User: The target is a DUF3024 domain-containing protein from Desulfuromonas sp.

Target sequence: MALPQLLHKRAERLLDEYCRTRVPSWLKEELRLEFTIESETATVFQERRRCQGSCEWFRFPLAQFRYSEELNQWSLHHYDEQQQWRLYLNVNPSLDLNKLIQAVDADPMGFFWG

Starting antibody Fv, numbered sequentially along each chain: VH: EVQLQQSGAELVRPGASVKLSCTASGFTDTDRFIHWVKQRPEQGLEWIGRILMRTGDTRYAPKFQDKATITADTSSNTAYLQLSSLTSEDTAVYYCTRGASYFLDAMTYWGQGTTLTVSS VL: DIQMTQTTSSLSASLGDRVTISCRASQDIYKFLNWYQQKPDGTVKLLIYYADSLHSGVPSRFSGSGSGTDYSLTISNLEQEDIATYFCQQSDDDPLTFGGGTKLEIK

Co-folded model of the target and the binder:
């Protein structure tokens, strides 16, 4: 199922703003943030630059936001060492996606940024 | 909890070198920066440089590029600041700091400071 | 290099007052602005990061604001323990740089 159009546009705006603004200038040549929205799921990736002769960008999962139509809320998921998305229990699901984005940024448990 | 314990005060002669240490305890990862900051008496704070503990990668302020060498020993969770060719201008308190987030680079934790006196 | 300017080098205020300390960057630093408190004994603590985010354990009477080149730290309801020097610091680009500090005294 796809997100309702208003939720999709809001999620796109919030994630685009986050991804464009949260990496400081000194780090931009080595780290960037990207996102995708597919179906009811928004996924944020960190991309790291690796150089061996030539330079390439490699993509790694950072955070995933899943929308539940039934509960009308987003849940936050982290990518674990078994390469599985797991529900992040340190923040409640919310219709306010920005609240969940701020939880990724704060990362008190080290589950997103290590 | 994270704590940064710095080595004790140093009294050294001009022209010598000194190596200051900063031992971190209470963190479970090495993917964070340790910074070194200089404060001369009644003066502001100057950033010397940083090291990423996991990789040993360093960055220096241009002013300190030929003065300072930052190294790390991950087995002891210790960062070092070596200062060479000491002069009276190197007399200062030196702080080590650690961030809580890789890319925000806020200096969340501060050591107690190490006083370096360069005197003939 | 990004220059950070705190035009007020010292400030006197009464207990219970509200004070605002200003900090200006020589270019846009995109909210990568932190505030530190240095007590007279030399102890340094983070107060505010990313312009307006309160560090854990810092009293809510401290707040930050600003964007672009202009930032401020506000301390409401001053207490005796707030006697310190306050530094802003940008973390947008290397070399990282500090403001000159604002020494706060209680009269």
């Amino acid at each position: 199922m796809a997100l309702p159009q208003l939720l999709h546009k809001r999620a796109e705006r919030l994630l685009d703003e986050y991804c464009r603004t949260r990496v400081p200038s000194w780090l931009k040549e080595e780290l960037r943030l990207e996102f995708t929205i597919e179906s009811e799921t928004a996924t944020v990736f960190q991309e790291r630059r690796r150089c061996q002769g030539s330079c390439e960008w490699f993509r790694f999962p950072l955070a995933q936001f899943r929308y539940s139509e039934e509960l009308n809320q987003w849940s936050l998921h982290h990518y674990d060492e078994q390469q599985q998305w797991r529900l992040y229990l340190n923040v409640n699901p919310s219709l306010d996606l920005n609240k969940l984005i701020q939880a990724v940024d704060a990362d008190p448990m080290g589950f997103f940024w290590g | 909890e994270v704590q940064l314990q710095q080595s004790g005060a140093e009294l050294v002669r001009p022209g010598a070198s000194v190596k200051l240490s900063c031992t971190a305890s209470g963190f479970t990862d090495t993917d964070r920066f340790i910074h070194w900051v200089k404060q001369r008496p009644e003066q502001g704070l100057e950033w010397i440089g940083r090291i990423l503990m996991r990789t040993g990668d360093t960055r220096y302020a241009p002013k300190f590029q030929d003065k300072a060498t930052i190294t790390a020993d991950t087995s002891s969770n210790t960062a070092y600041l070596q200062l060479s060719s000491l002069t009276s201008e190197d007399t200062a308190v030196y702080y080590c700091t650690r961030g809580a987030s890789y890319f925000l680079d806020a200096m969340t934790y501060w050591g107690q400071g190490t006083t370096l006196t360069v005197s003939s | 290099d990004i220059q950070m300017t705190q035009t007020t080098s010292s400030l006197s205020a009464s207990l219970g007052d509200r004070v605002t300390i200003s900090c200006r960057a020589s270019q846009d630093i995109y909210k990568f602005l932190n505030w530190y408190q240095q007590k007279p004994d030399g102890t340094v603590k983070l107060l505010i990061y990313y312009a307006d985010s309160l560090h854990s354990g810092v009293p809510s009477r401290f707040s930050g604001s600003g964007s672009g080149t202009d930032y401020s730290l506000t301390i409401s309801n001053l207490e005796q323990e707030d006697i310190a020097t306050y530094f802003c610091q940008q973390s947008d680009d290397d070399p990282l740089t500090f403001g000159g500090g604002t020494k706060l005294e209680i009269k």

All structures and mutation effects here are computed predictions, not measurements.

Will heavy-chain D105→P let the binder engage the target more strongly?

Expert: No, less strongly, by prediction. In CDR-H3, the aspartate lies against target W26, whereas proline meets target P24 instead. Heavy-chain D31 gains a salt bridge to target R48, but heavy-chain R54 approaches the similarly charged target R50. Losing the tryptophan contact and constraining the loop may both contribute. The starting design remains the current lead.

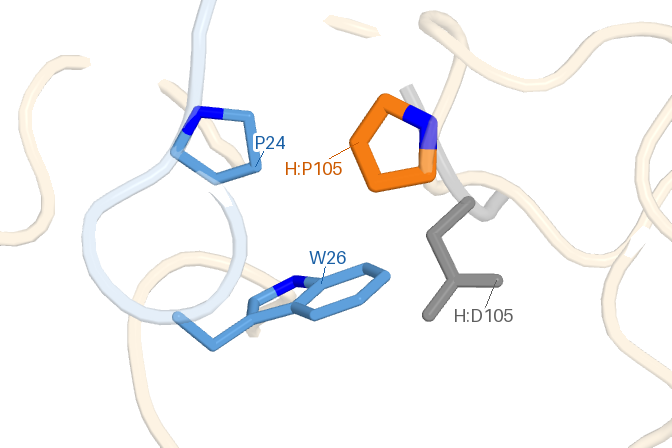
Heavy-chain D105→P beside target P24 and W26, with the old side chain gray, the new one orange and target residues blue. Here and below, any dashes link polar atoms that lie close in one sampled model; the discussion ignores those that don't recur across predictions.

User: What would you expect from heavy-chain F103→T?

Expert: Expect stronger binding, probably. This CDR-H3 phenylalanine rests against target R22, P24 and W113, while threonine makes no lasting contact. The pose shifts: heavy-chain F33 reaches target L27, heavy-chain L52 reaches target E30, and heavy-chain R32 nears target R48 despite their shared charge. Heavy-chain Y102 leaves target L27, and light-chain D94 leaves target W26. Removing the bulky ring may allow a better overall fit. This mutant becomes the current lead.

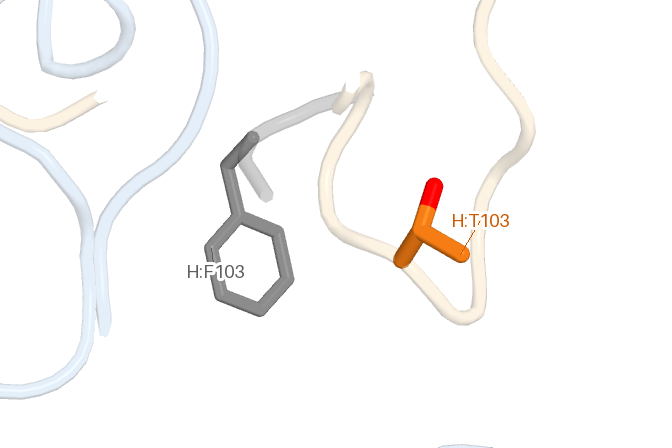
Heavy-chain F103→T, with the old binder laid onto the new pose and no target residue near enough to draw.

User: Is light-chain Y30→H enhancing, neutral or detrimental for affinity?

Expert: Strongly detrimental, as modelled. The CDR-L1 tyrosine sits against target T21, and histidine fails to hold that contact. Heavy-chain L52 also loses target E30. The smaller, more polar ring probably covers this spot less well, so tyrosine stays.

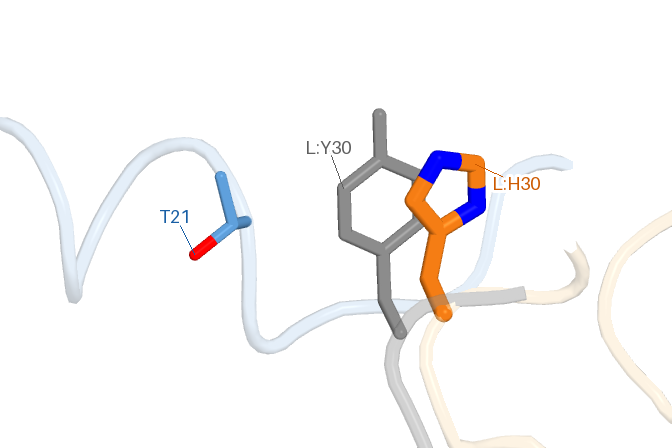
Light-chain Y30→H with target T21.

User: How would light-chain D92→E change the interaction?

Expert: It is predicted to strengthen it. Both residues, in CDR-L3, form backbone-to-backbone hydrogen bonds with target S25 and W26, plus further bonds to the backbone and side chain of S25. Elsewhere, heavy-chain L104 loses touch with target P24. Glutamate's extra reach might improve the geometry, but the contacts do not explain the gain. The current lead now carries E92 as well.

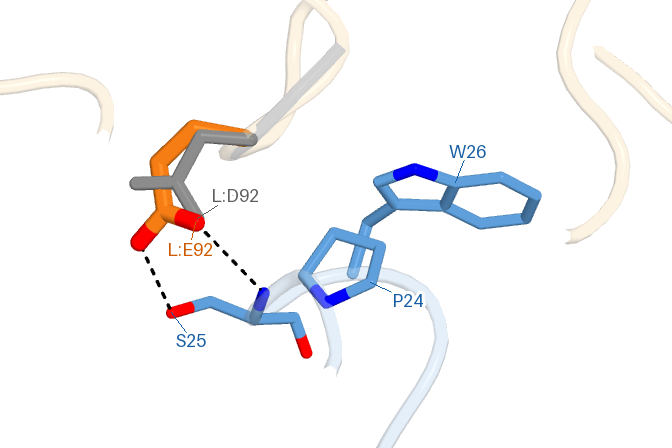
Light-chain D92→E with target P24, S25 and W26.

User: What does light-chain E92→L do to binding?

Expert: It sharply weakens predicted binding. Glutamate hydrogen-bonds with target S25 and W26, while the leucine mutant yields no reliable pose, so its contacts cannot be read. A hydrocarbon side chain cannot accept hydrogen bonds, which plausibly matters beside the target's serine. E92 is kept.

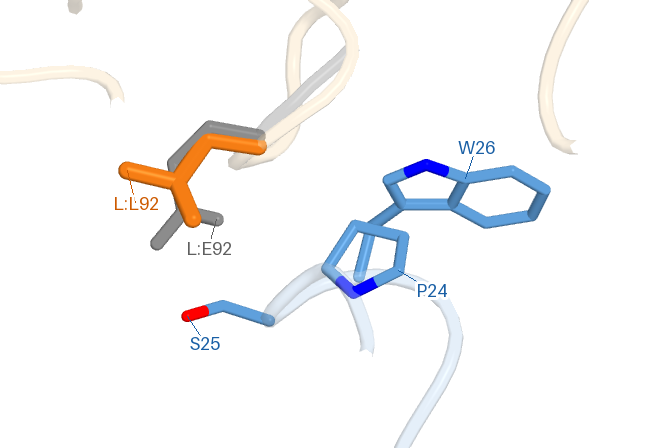
Light-chain E92→L with target P24, S25 and W26, the mutant laid onto the earlier design's pose.

User: Will heavy-chain D31→E make the binder hold the target more tightly?

Expert: No, it is predicted to bind about as tightly. Neither acid makes a persistent target contact from this CDR-H1 position, so a longer side chain with the same charge probably has little to alter. The current lead retains D31.

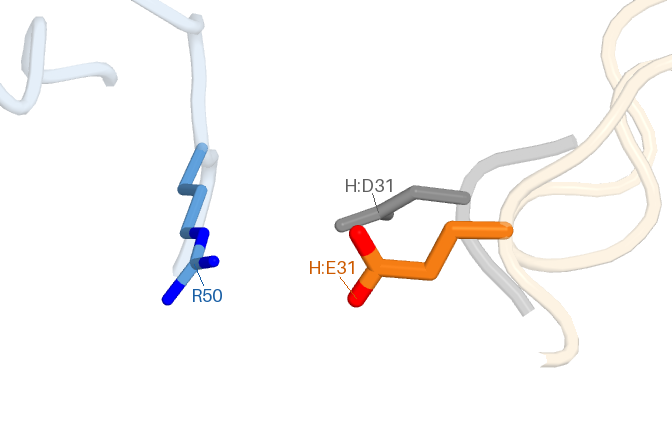
Heavy-chain D31→E with target R50.

User: What should I expect if heavy-chain R32→N is applied?

Expert: Expect much weaker binding. The CDR-H1 arginine lies near target R48, a pairing of positive charges that looks unfavorable. With asparagine, however, the binder adopts a different pose, in which the new residue only grazes target N72 and L95. Arginine may help maintain the loop's shape or the binder's orientation, though its contacts do not show how. It stays.

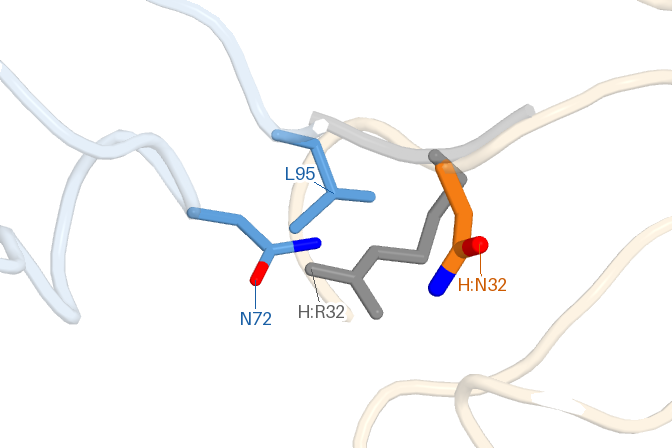
Heavy-chain R32→N with target N72 and L95, the old binder laid onto the new pose.

User: How would you classify light-chain L96→I: enhancing, neutral or detrimental?

Expert: Neutral, in the prediction. Both residues nestle against target W26 from CDR-L3. They share size and hydrophobicity, and the tryptophan apparently tolerates either branching pattern. The current lead keeps L96.

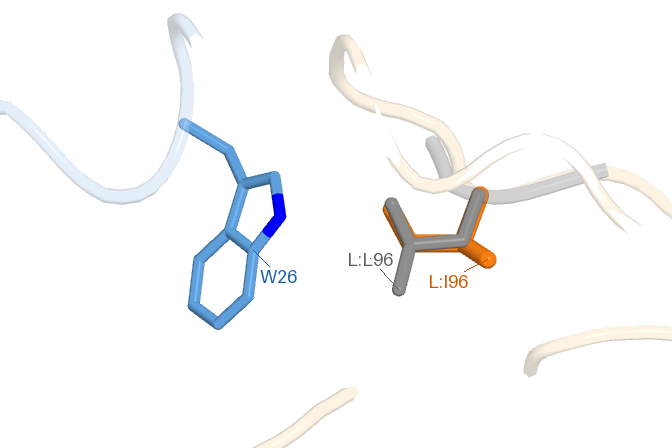
Light-chain L96→I with target W26.

User: How would light-chain S53→K affect the interaction?

Expert: It would strengthen the modelled interaction. Serine in CDR-L2 has no stable target contact, whereas lysine hydrogen-bonds to the backbone of target A106 and D107. Its length probably brings the amino group within reach of carbonyl oxygens at the end of a helix, and positive charge should suit the nearby aspartates. K53 joins the current lead.

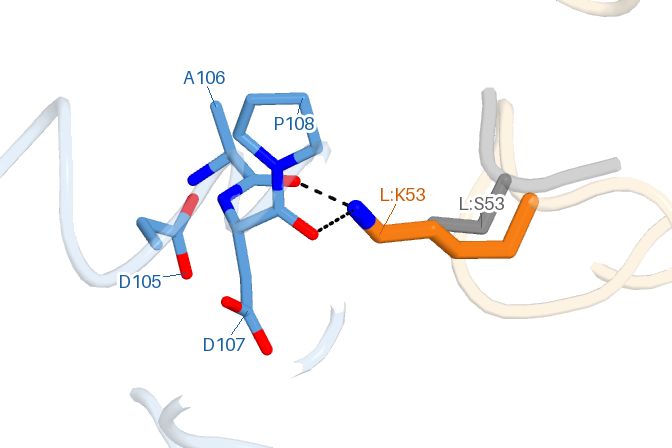
Light-chain S53→K with target D105, A106, D107 and P108.

User: What does heavy-chain L104→D do?

Expert: It greatly weakens binding, by prediction. This CDR-H3 leucine leans on target W113, and aspartate finds no steady partner. Heavy-chain T103 picks up target L31 and heavy-chain R32 moves away from target R48, but salt bridges disappear between heavy-chain R54 and target E30 and between light-chain K31 and target D105. A short, charged side chain is probably a poor match for the tryptophan's nonpolar surface. Leucine stays.

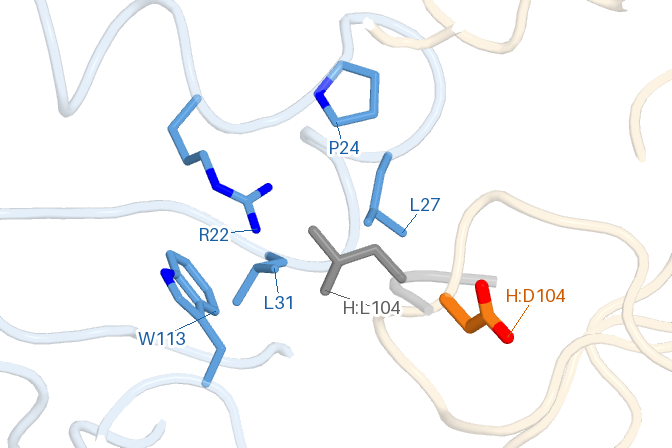
Heavy-chain L104→D with target R22, P24, L27, L31 and W113.

User: Will light-chain E92→I let the binder engage more strongly?

Expert: No, predicted engagement is far weaker. Isoleucine preserves the backbone-to-backbone bonds with target S25 and W26 but loses glutamate's additional bonds to S25. Light-chain Y30 also loses target T21, light-chain K31 its salt bridge to target D105, and light-chain Y50 its hydrogen bond to target R22. Heavy-chain changes are mixed: R59 gains a salt bridge to target E29, L104 meets target R22, and D57 nears the like-charged target E30. Together with leucine, this suggests the position needs a side chain that can hydrogen-bond. E92 remains.

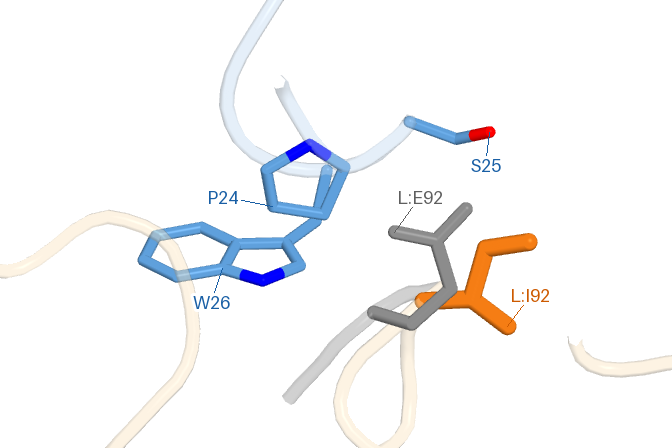
Light-chain E92→I with target P24, S25 and W26.

User: What would you expect from heavy-chain L104→Q?

Expert: Expect weaker binding, likely. Glutamine loses leucine's contact with target W113, and heavy-chain D105 loses target W26. Heavy-chain Y102 gains packing and hydrogen bonds with target E30, and heavy-chain R32 leaves target R48, evidently without making up the difference. Both polar replacements fall short, the neutral one less severely, which suggests a preference for a hydrophobic side chain. The current lead is unchanged.

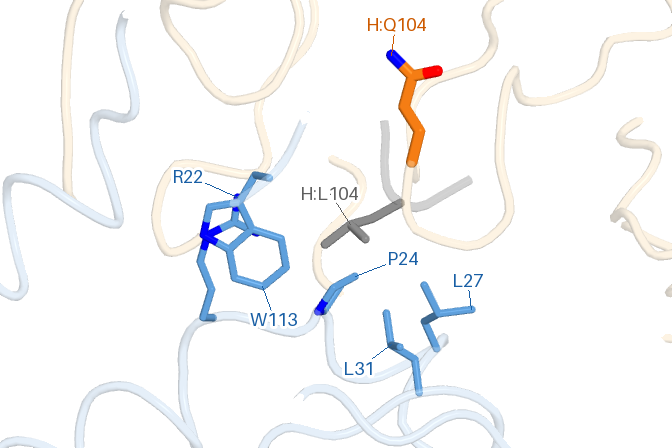
Heavy-chain L104→Q with target R22, P24, L27, L31 and W113.

User: Classify light-chain Y50→F: enhancing, neutral or detrimental?

Expert: Highly detrimental to predicted affinity. The CDR-L2 tyrosine both packs against and hydrogen-bonds to target R22 and D105, while phenylalanine keeps only the packing on R22. The salt bridges from heavy-chain R54 and light-chain K31 vanish, as does the contact of light-chain Y30 with target T21. Heavy-chain Y102 gains target W113 and G114, but heavy-chain D57 approaches the acidic target E30. Only a hydroxyl is removed, so it probably anchors this polar patch. Y50 is retained.

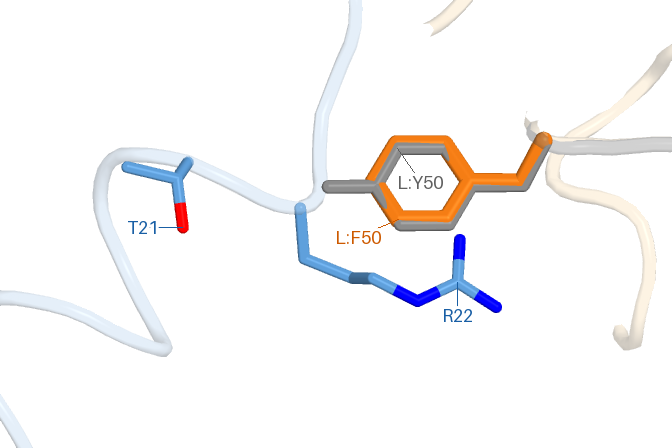
Light-chain Y50→F with target T21 and R22, the old binder laid onto the new pose.

User: How would light-chain D93→N change the interaction?

Expert: It would weaken it substantially, according to the prediction. Both residues touch target S25 from CDR-L3. Elsewhere, light-chain Y30 loses target T21 and heavy-chain D57 nears target E30, while heavy-chain R59 gains a salt bridge to target E29 and light-chain K53 bonds to the backbone of target D105. The negative charge may matter, but the local contacts do not explain so large a drop. D93 stays.

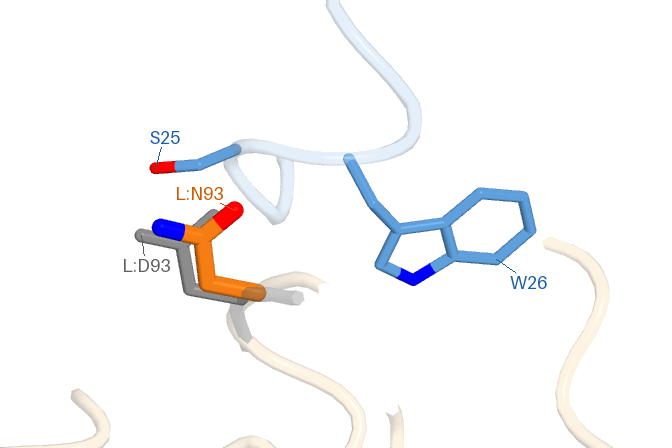
Light-chain D93→N with target S25 and W26.

User: Which design is best overall, and what does this target want from a binder?

Expert: The best combines heavy-chain F103→T with light-chain D92→E and S53→K. It has a confidently modelled interface and is predicted to bind far better than the start.

Final sequence: VH: EVQLQQSGAELVRPGASVKLSCTASGFTDTDRFIHWVKQRPEQGLEWIGRILMRTGDTRYAPKFQDKATITADTSSNTAYLQLSSLTSEDTAVYYCTRGASYTLDAMTYWGQGTTLTVSS VL: DIQMTQTTSSLSASLGDRVTISCRASQDIYKFLNWYQQKPDGTVKLLIYYADKLHSGVPSRFSGSGSGTDYSLTISNLEQEDIATYFCQQSEDDPLTFGGGTKLEIK

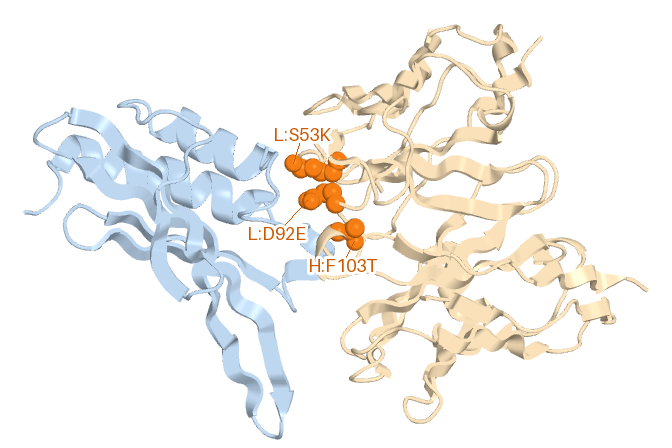
The whole final complex, with the target pale blue, the binder pale orange and side chains differing from the start as orange spheres.

The interface centers on target T21 through L27. Target W26 is surrounded by heavy-chain F33, R50 and D105 and light-chain L96, with backbone hydrogen bonds from light-chain S91 and E92. Light-chain F32 covers target R22 through P24, and salt bridges join heavy-chain R54 to target E30 and light-chain K31 to target D105.

On the light chain, the predictions favor acids at 92 and 93 beside target S25, with glutamate preferred at 92. They favor tyrosine at 30 against target T21, tyrosine's hydroxyl at 50 for target R22 and D105, and lysine at 53 to reach the backbone of target A106 and D107. On the heavy chain, they favor threonine over bulky phenylalanine at 103, hydrophobic leucine at 104 against target W113, and arginine at 32 despite its positive neighbor. Conservative swaps at heavy-chain 31 and light-chain 96 make little difference.

The predictions disfavor proline at heavy-chain 105, polar replacements at heavy-chain 104, aliphatic residues at light-chain 92, and even small changes that remove the hydroxyl of light-chain Y50 or the charge of light-chain D93.